A tryptophan on one helix is the landmark of this site on the ArnR1-like winged helix-turn-helix domain-containing protein from Sulfolobaceae. Mostly polar residues surround it, with short strands and loops nearby. The binder was an antibody Fv, and each mutant was compared with the best design so far, called the reference. All structures and binding outcomes came from computer prediction, with nothing measured at the bench.

Target: MTNYNLDPKSTELEVLEYLSVKGRDRAANISRATGLNNKTVWQSLQRLTETGMVVKDEFDVYSITESGKEAVAQLKSDKKMKMRYLAAKIARHVDEIDEDEIDTLEKLEKEIRKDT

Starting Fv: VH: EVQLQQSGPELVQPGASVKISCKTSGYSSKKKFIHWVKQSHGKSLEWIGGINPYVEIASYKQSFKDKATLTVDKSSSTAYMELNSLTSEDSAVYYCATFRLAYWGQGTLVTVSA VL: DILLTQSPAILSVSPGERVSFSCRASQSVLFVLHWFQQRINGSPRLLIEYAEDLQSGIPSRFSGSGSGTDFTLTINSVESEDIADYYCQQTFTYDETFGSGTKLEIK

A model of the two together, with the target as the first chain:
Amino acid sequence: MTNYNLDPKSTELEVLEYLSVKGRDRAANISRATGLNNKTVWQSLQRLTETGMVVKDEFDVYSITESGKEAVAQLKSDKKMKMRYLAAKIARHVDEIDEDEIDTLEKLEKEIRKDT
Amino acid sequence: EVQLQQSGPELVQPGASVKISCKTSGYSSKKKFIHWVKQSHGKSLEWIGGINPYVEIASYKQSFKDKATLTVDKSSSTAYMELNSLTSEDSAVYYCATFRLAYWGQGTLVTVSA
Amino acid sequence: DILLTQSPAILSVSPGERVSFSCRASQSVLFVLHWFQQRINGSPRLLIEYAEDLQSGIPSRFSGSGSGTDFTLTINSVESEDIADYYCQQTFTYDETFGSGTKLEIK
């Protein structure tokens, strides 16, 4: 399957993944729901619109396209891309992580590396 | 380098249609949205709409929905805009642009004979 | 439809002077406003995105500021190559609009 030119660490992919679940939403709601700042969300949506991953309607609502859904599905099917995406997303949202989530990350890291 | 090459000037009669081409080159991704912009003589710019050549989905400014039709030919990396039912108010320079309006074609002058 | 009003219509300055271009929106566009330069017989050239983000290859004498309804493009020290028309554009709404334009003349 032809890959899409989305960086797995990008905020574009976080915005697109949100819309794959929600279907459609406005920029302000996306910012509130993801925790990404407004400018980051606007720039992400512009790039996604330019590449055909989302479309904006006359009511300023963004909807994911079939191309966007395929990009999210490709992300989920590629374990290396998915790990890079999740790591970047967690890093962007560190202020929202509690001690139980830190413990979970430590367990995962230990399982991957075996104490190197 | 990114280049957009537009078709040459058009002199047309009222009521006719015209089809303007915009051939893109100098970048590997054929997924970039192509915008179309109108500029009447001595006036500001007007966004007409745009089309993503990969998914072939067009978006139009409401005032141009019945005036313009946007299409693409993926094999030649060429976008097209067709303007129908031309009047003297359609006389303008028409631009194509890409990369969020960072790169522009040279413009195509359309003159509708009075 | 969001109206972008640029004032004045014509600015006439001497080389080396600082000049500012005003763009006022009929309603808030947050920071989703961009600036373009168009020299005579030329295509538009993107200068600034999102109110203040200078595009690659644009001289540092250009800067942008503002938010909401009031935006400013500034040239710190005008050069003869800056003779052009300047336009603002909002892409906050689906029906994107351009401003009325300001012509820069050098004395």

Numbering runs sequentially along each chain, and binder residues are labelled VH or VL. At the start, VL Phe31, Val32, Tyr50 and Phe92 gathered around that tryptophan, the target's Trp42. CDR-L3 ran along the target's Lys56 to Asp60, while the VH loops converged on its Glu50.

## VH Asn52, VH Arg100 and VL Thr93

Were the binder to take on VH Asn52 to Val, VH Arg100 to Ser and VL Thr93 to Ser, the predicted result would be a loss of binding. VH Asn52 had hydrogen-bonded to the backbone of the target's Glu50, VH Arg100 had rested against its Gln46 and Glu50, and VL Thr93 had only grazed the surface. Valine has no polar side chain and serine lacks arginine's reach, but the mutant could not be placed reliably, and no single swap could be blamed.

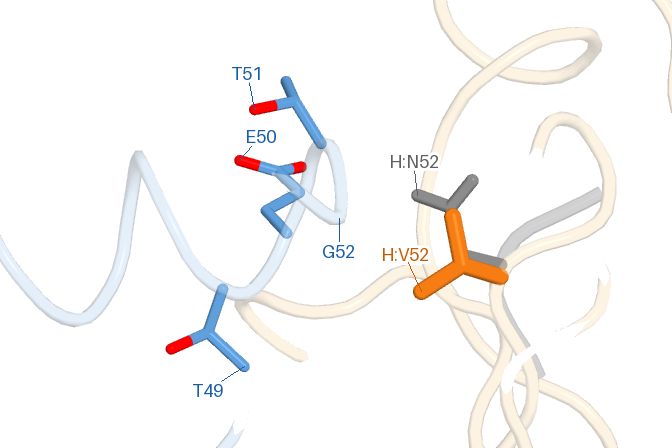
VH Asn52 to Val near the target's Glu50 and Gly52, with the old side chain gray, the new one orange and the target blue. These views use one predicted model apiece and draw its polar contacts as dashes; the description keeps to bonds found in a majority of the models.

## VH Val55, VL Tyr50 and VL Tyr94

The mutant combining VH Val55 to Ile, VL Tyr50 to Leu and VL Tyr94 to Lys was expected to bind far less avidly than the reference. VH Val55 had touched the target's Gly52, VL Tyr50 its Trp42 and Gln43, and VL Tyr94 its Lys56 to Glu58. No dependable pose emerged. Losing both aromatic rings may have been costly, though the swaps were not tested separately.

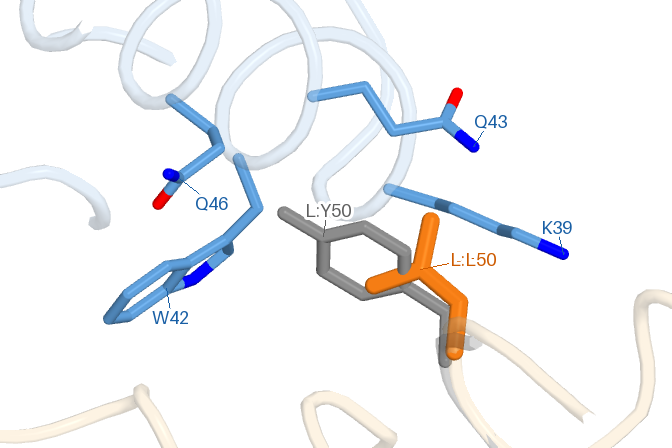
VL Tyr50 to Leu, overlaid on the reference pose, by the target's Trp42, Gln43 and Gln46.

## VH Asn52

The VH Asn52 to Arg variant was a far worse predicted binder than the reference. The compact CDR-H2 amide had sat against the target's Gly52 and bonded to the backbone of its Glu50. With arginine, the binding mode became uncertain. A long, charged side chain probably could not reproduce such a close fit.

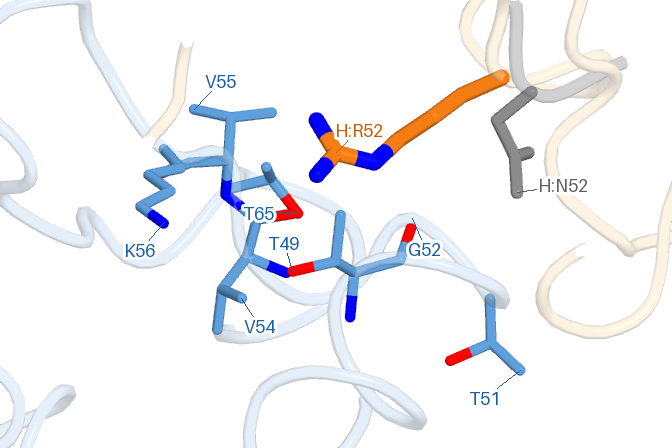
VH Asn52 to Arg, overlaid on the reference pose, near the target's Thr49, Thr51 and Gly52.

## VH Arg100

Swapping VH Arg100 to Tyr brought a large loss of predicted binding. This CDR-H3 arginine had lain against the target's Gln46 and Glu50, uncomfortably near the like charge of its Arg47. Tyrosine removed that charge but left no convincing pose. Arginine's flexibility, or its positive charge beside the glutamate, may have outweighed any repulsion.

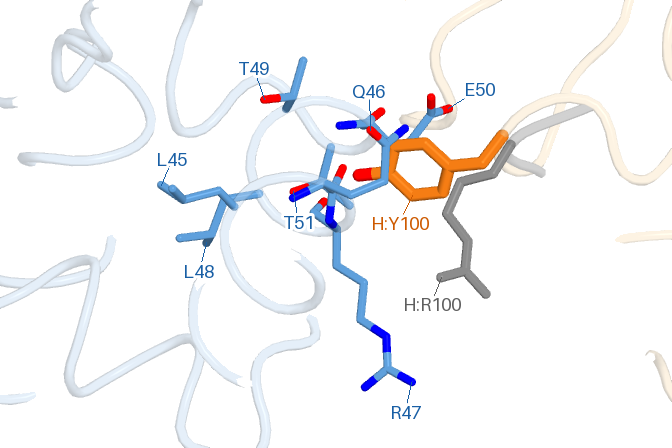
VH Arg100 to Tyr, overlaid on the reference pose, beside the target's Gln46, Arg47 and Glu50.

## VH Lys32

The VH Lys32 to His mutant was predicted to bind more avidly, and it became the reference. Both side chains only brushed the target's Glu50 and Thr51 from CDR-H1, so the contacts did not explain the gain.

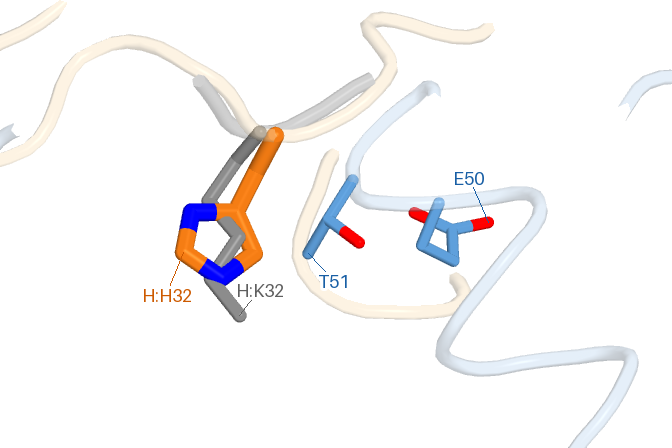
VH Lys32 to His next to the target's Glu50 and Thr51.

## VL Tyr50, Phe92 and Tyr94

With VL Tyr50 to Ile, VL Phe92 to His and VL Tyr94 to Pro, the Fv was a far worse binder in the model. In the reference, VL Tyr50 hydrogen-bonded to the target's Gln46, while the backbones of VL Phe92 and Tyr94 bonded to its Lys56 and Asp60. Isoleucine lacks the hydroxyl, and proline restricts the backbone and removes its NH. Either might have hurt, as might histidine beside the target's Trp42, but no trustworthy pose was available to tell.

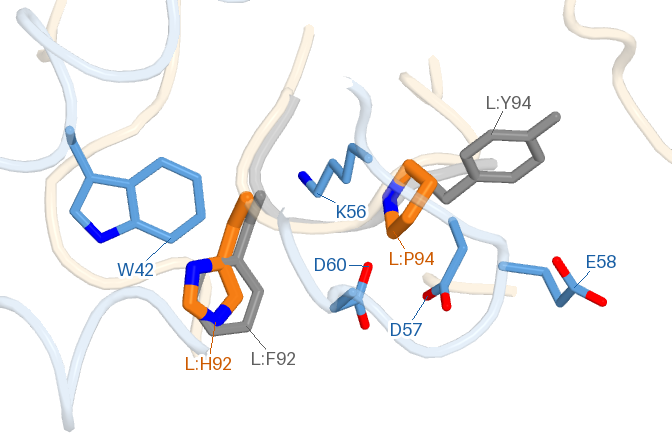
VL Tyr94 to Pro and VL Phe92 to His, overlaid on the reference pose, with the target's Trp42, Lys56 and Asp60.

## VH His32, VL Phe92 and VL Tyr94

Taking on VH His32 to Val, VL Phe92 to Tyr and VL Tyr94 to His gave a large predicted improvement, and all three swaps were carried forward. VH Val32 now nestled against the target's Leu6, a hydrophobic pairing the histidine had lacked. VL Tyr92 still leaned on the target's Trp42, VL His94 still covered its Lys56 to Glu58, and both kept their backbone hydrogen bonds.

Elsewhere, VH Asn52 settled against the target's Gly52, and VH Arg100 gained a backbone hydrogen bond to its Glu50. The VH side seemed better seated, but the credit belonged to the three swaps together.

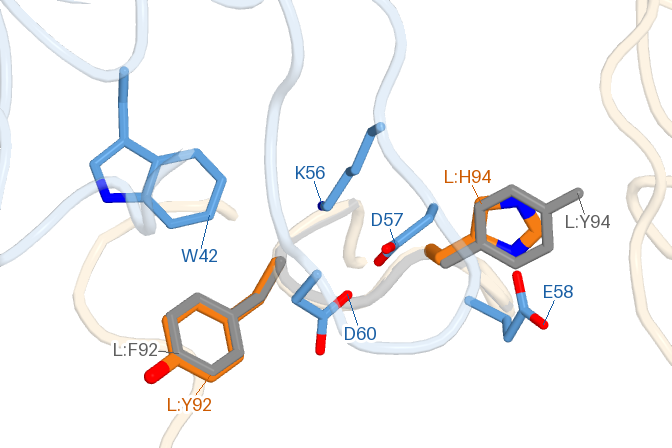
VL Tyr94 to His and VL Phe92 to Tyr with the target's Trp42, Lys56, Glu58 and Asp60.

## VL Phe31

The VL Phe31 to Gln mutant was expected to bind far less avidly than the reference. The CDR-L1 ring had spanned the target's Asn38, Lys39 and Trp42, and without it the model found no reliable placement. A flexible, polar glutamine was probably a poor substitute for a flat face against the tryptophan and the lysine's hydrocarbon stem.

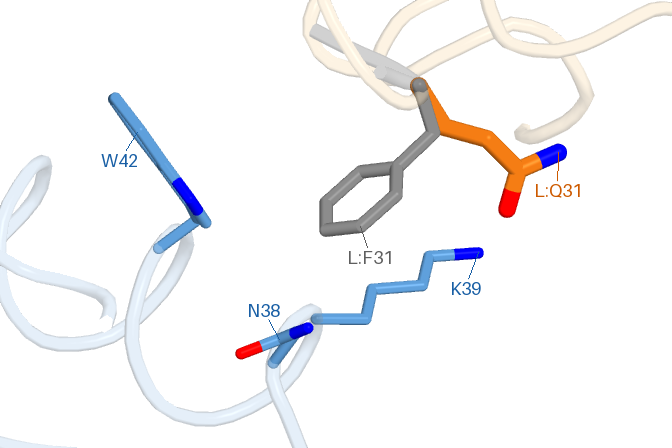
VL Phe31 to Gln, overlaid on the reference pose, by the target's Asn38, Lys39 and Trp42.

## VH Tyr54

The VH Tyr54 to Leu variant was about as good a predicted binder as the reference, which stayed in place. Tyrosine had skimmed the target's Ser67, and leucine skimmed its Thr51 as well, suggesting an undemanding edge position. A backbone bond between VH Gly26 and the target's Thr2 disappeared at no apparent cost, as did VH Ile57's contact with its Val55.

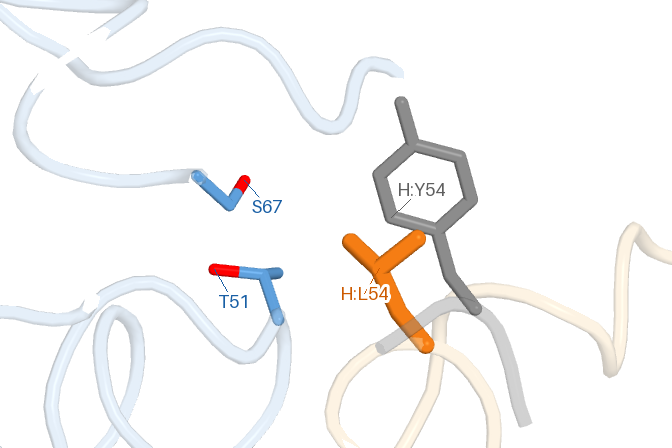
VH Tyr54 to Leu near the target's Thr51 and Ser67.

## VH Tyr103

Changing VH Tyr103 to Ser caused a large drop in predicted binding. This CDR-H3 tyrosine had hydrogen-bonded to the target's Tyr4, whereas the short serine made no lasting contact. VH Gly26 also let go of the target's Thr2, and VH Ser29 and Val32 of its Leu6. The ring may have helped support the whole patch facing the target's N-terminus.

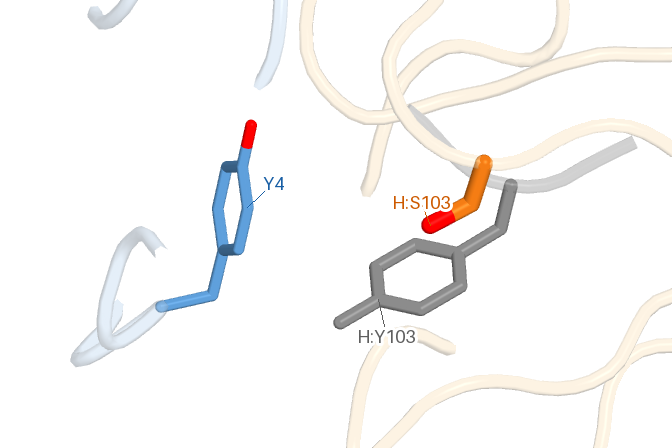
VH Tyr103 to Ser with the target's Tyr4.

## VH Phe33

The VH Phe33 to Met mutant was predicted to bind more avidly, and it took over as the reference. Methionine kept phenylalanine's contact and backbone hydrogen bond with the target's Glu50, and also reached its Thr49. A flexible chain plausibly followed this helix surface better than a rigid ring. VH Tyr103 lost its bond to the target's Tyr4 here, so that bond alone was unlikely to explain the serine result.

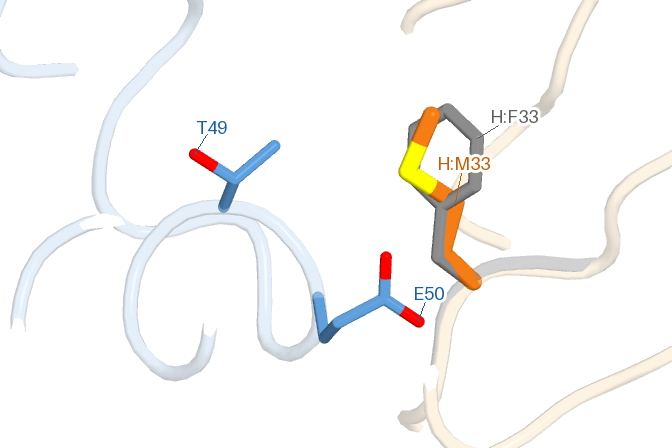
VH Phe33 to Met against the target's Thr49 and Glu50.

## VH Val55

The VH Val55 to Phe variant was a worse binder than the reference in the prediction. The ring kept valine's contact with the target's Gly52 and added its Ser67, and VH Tyr103 regained its hydrogen bond. However, VH Asn52 lost its bond to the backbone of the target's Glu50, and VH Ile57 came off the target's Val55. The extra bulk probably nudged CDR-H2 out of position.

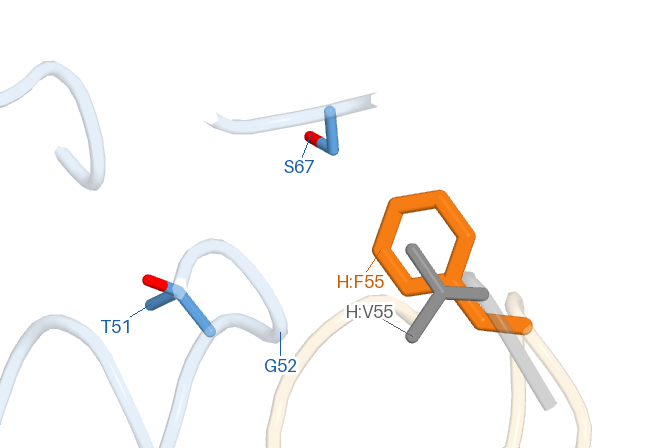
VH Val55 to Phe by the target's Thr51, Gly52 and Ser67.

## VH His35

Were VH His35 to become Gln, the expected result would be a large loss of binding. Histidine had pressed against the target's Glu50 and hydrogen-bonded to it, while glutamine held no stable contact. The pose shifted: VH Met33 and Asn52 lost their bonds to that residue's backbone, and VH Val32 left the target's Leu6. New contacts from VH Tyr54 and Phe99 did not compensate. Glutamine can also donate hydrogen bonds, so the ring's shape likely mattered.

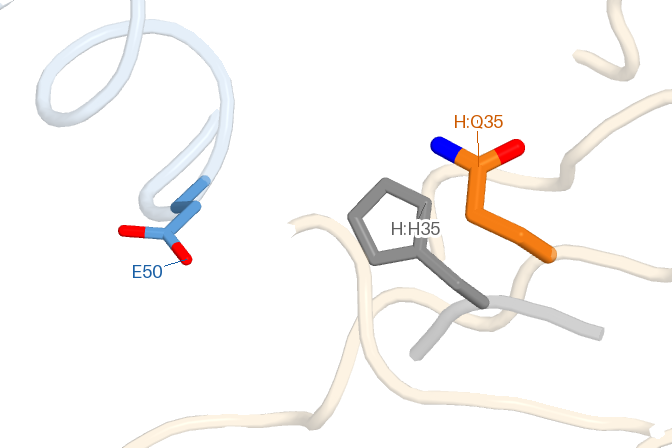
VH His35 to Gln with the target's Glu50.

## VH Val32

The VH Val32 to Tyr mutant was predicted to bind much as the reference did, and the valine stayed. Tyrosine kept the contact with the target's Leu6, reached its Glu50 and Thr51, and hydrogen-bonded to its Arg47. The bond from VH Tyr103 to the target's Tyr4 also returned. The contacts did not explain why these additions brought no gain.

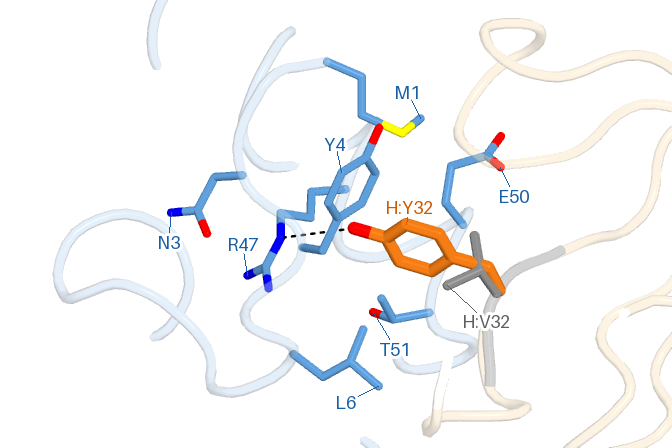
VH Val32 to Tyr among the target's Leu6, Arg47, Glu50 and Thr51.

## VH Ser28

The VH Ser28 to Gly variant was about as good as the reference in modelled binding, and was not kept. Serine had touched the target's Leu6, while glycine made no persistent contact. That small CDR-H1 contact appeared dispensable.

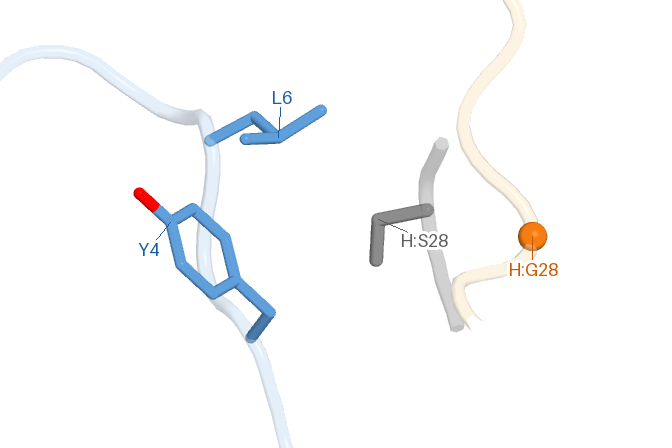
VH Ser28 to Gly near the target's Tyr4 and Leu6.

## What the target favors

The best design overall carried VH Lys32 to Val, VH Phe33 to Met, VL Phe92 to Tyr and VL Tyr94 to His. It had a confidently modelled interface and was predicted to bind far better than the starting Fv.

Final Fv: VH: EVQLQQSGPELVQPGASVKISCKTSGYSSKKVMIHWVKQSHGKSLEWIGGINPYVEIASYKQSFKDKATLTVDKSSSTAYMELNSLTSEDSAVYYCATFRLAYWGQGTLVTVSA VL: DILLTQSPAILSVSPGERVSFSCRASQSVLFVLHWFQQRINGSPRLLIEYAEDLQSGIPSRFSGSGSGTDFTLTINSVESEDIADYYCQQTYTHDETFGSGTKLEIK

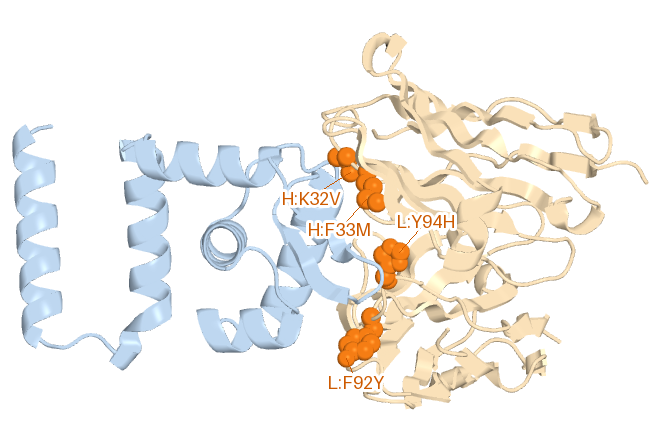
The final complex, with the target pale blue, the binder pale orange and side chains that differ from the start as orange spheres.

The predictions favor aromatic rings around the target's Trp42, most clearly VL Phe31. VL Tyr50 and Tyr92 complete that cluster, and CDR-L3 backbone bonds hold the target's Lys56 and Asp60, though these positions were only changed in combination. Around the target's Glu50, they favor histidine at VH 35, a compact asparagine at VH 52, arginine at VH 100 and a flexible methionine at VH 33. Toward its N-terminus, they favor tyrosine at VH 103 and either valine or tyrosine at VH 32, against its Leu6.

VH 28 and VH 54 look tolerant. The predictions argue against added bulk at VH 52 or VH 55, and against trading the rings at VL 31, VH 35 or VH 103 for smaller or more flexible polar side chains. Extra contacts alone did not reliably improve predicted binding, and they did not make up for disturbing the hydrogen bonds around the target's Glu50.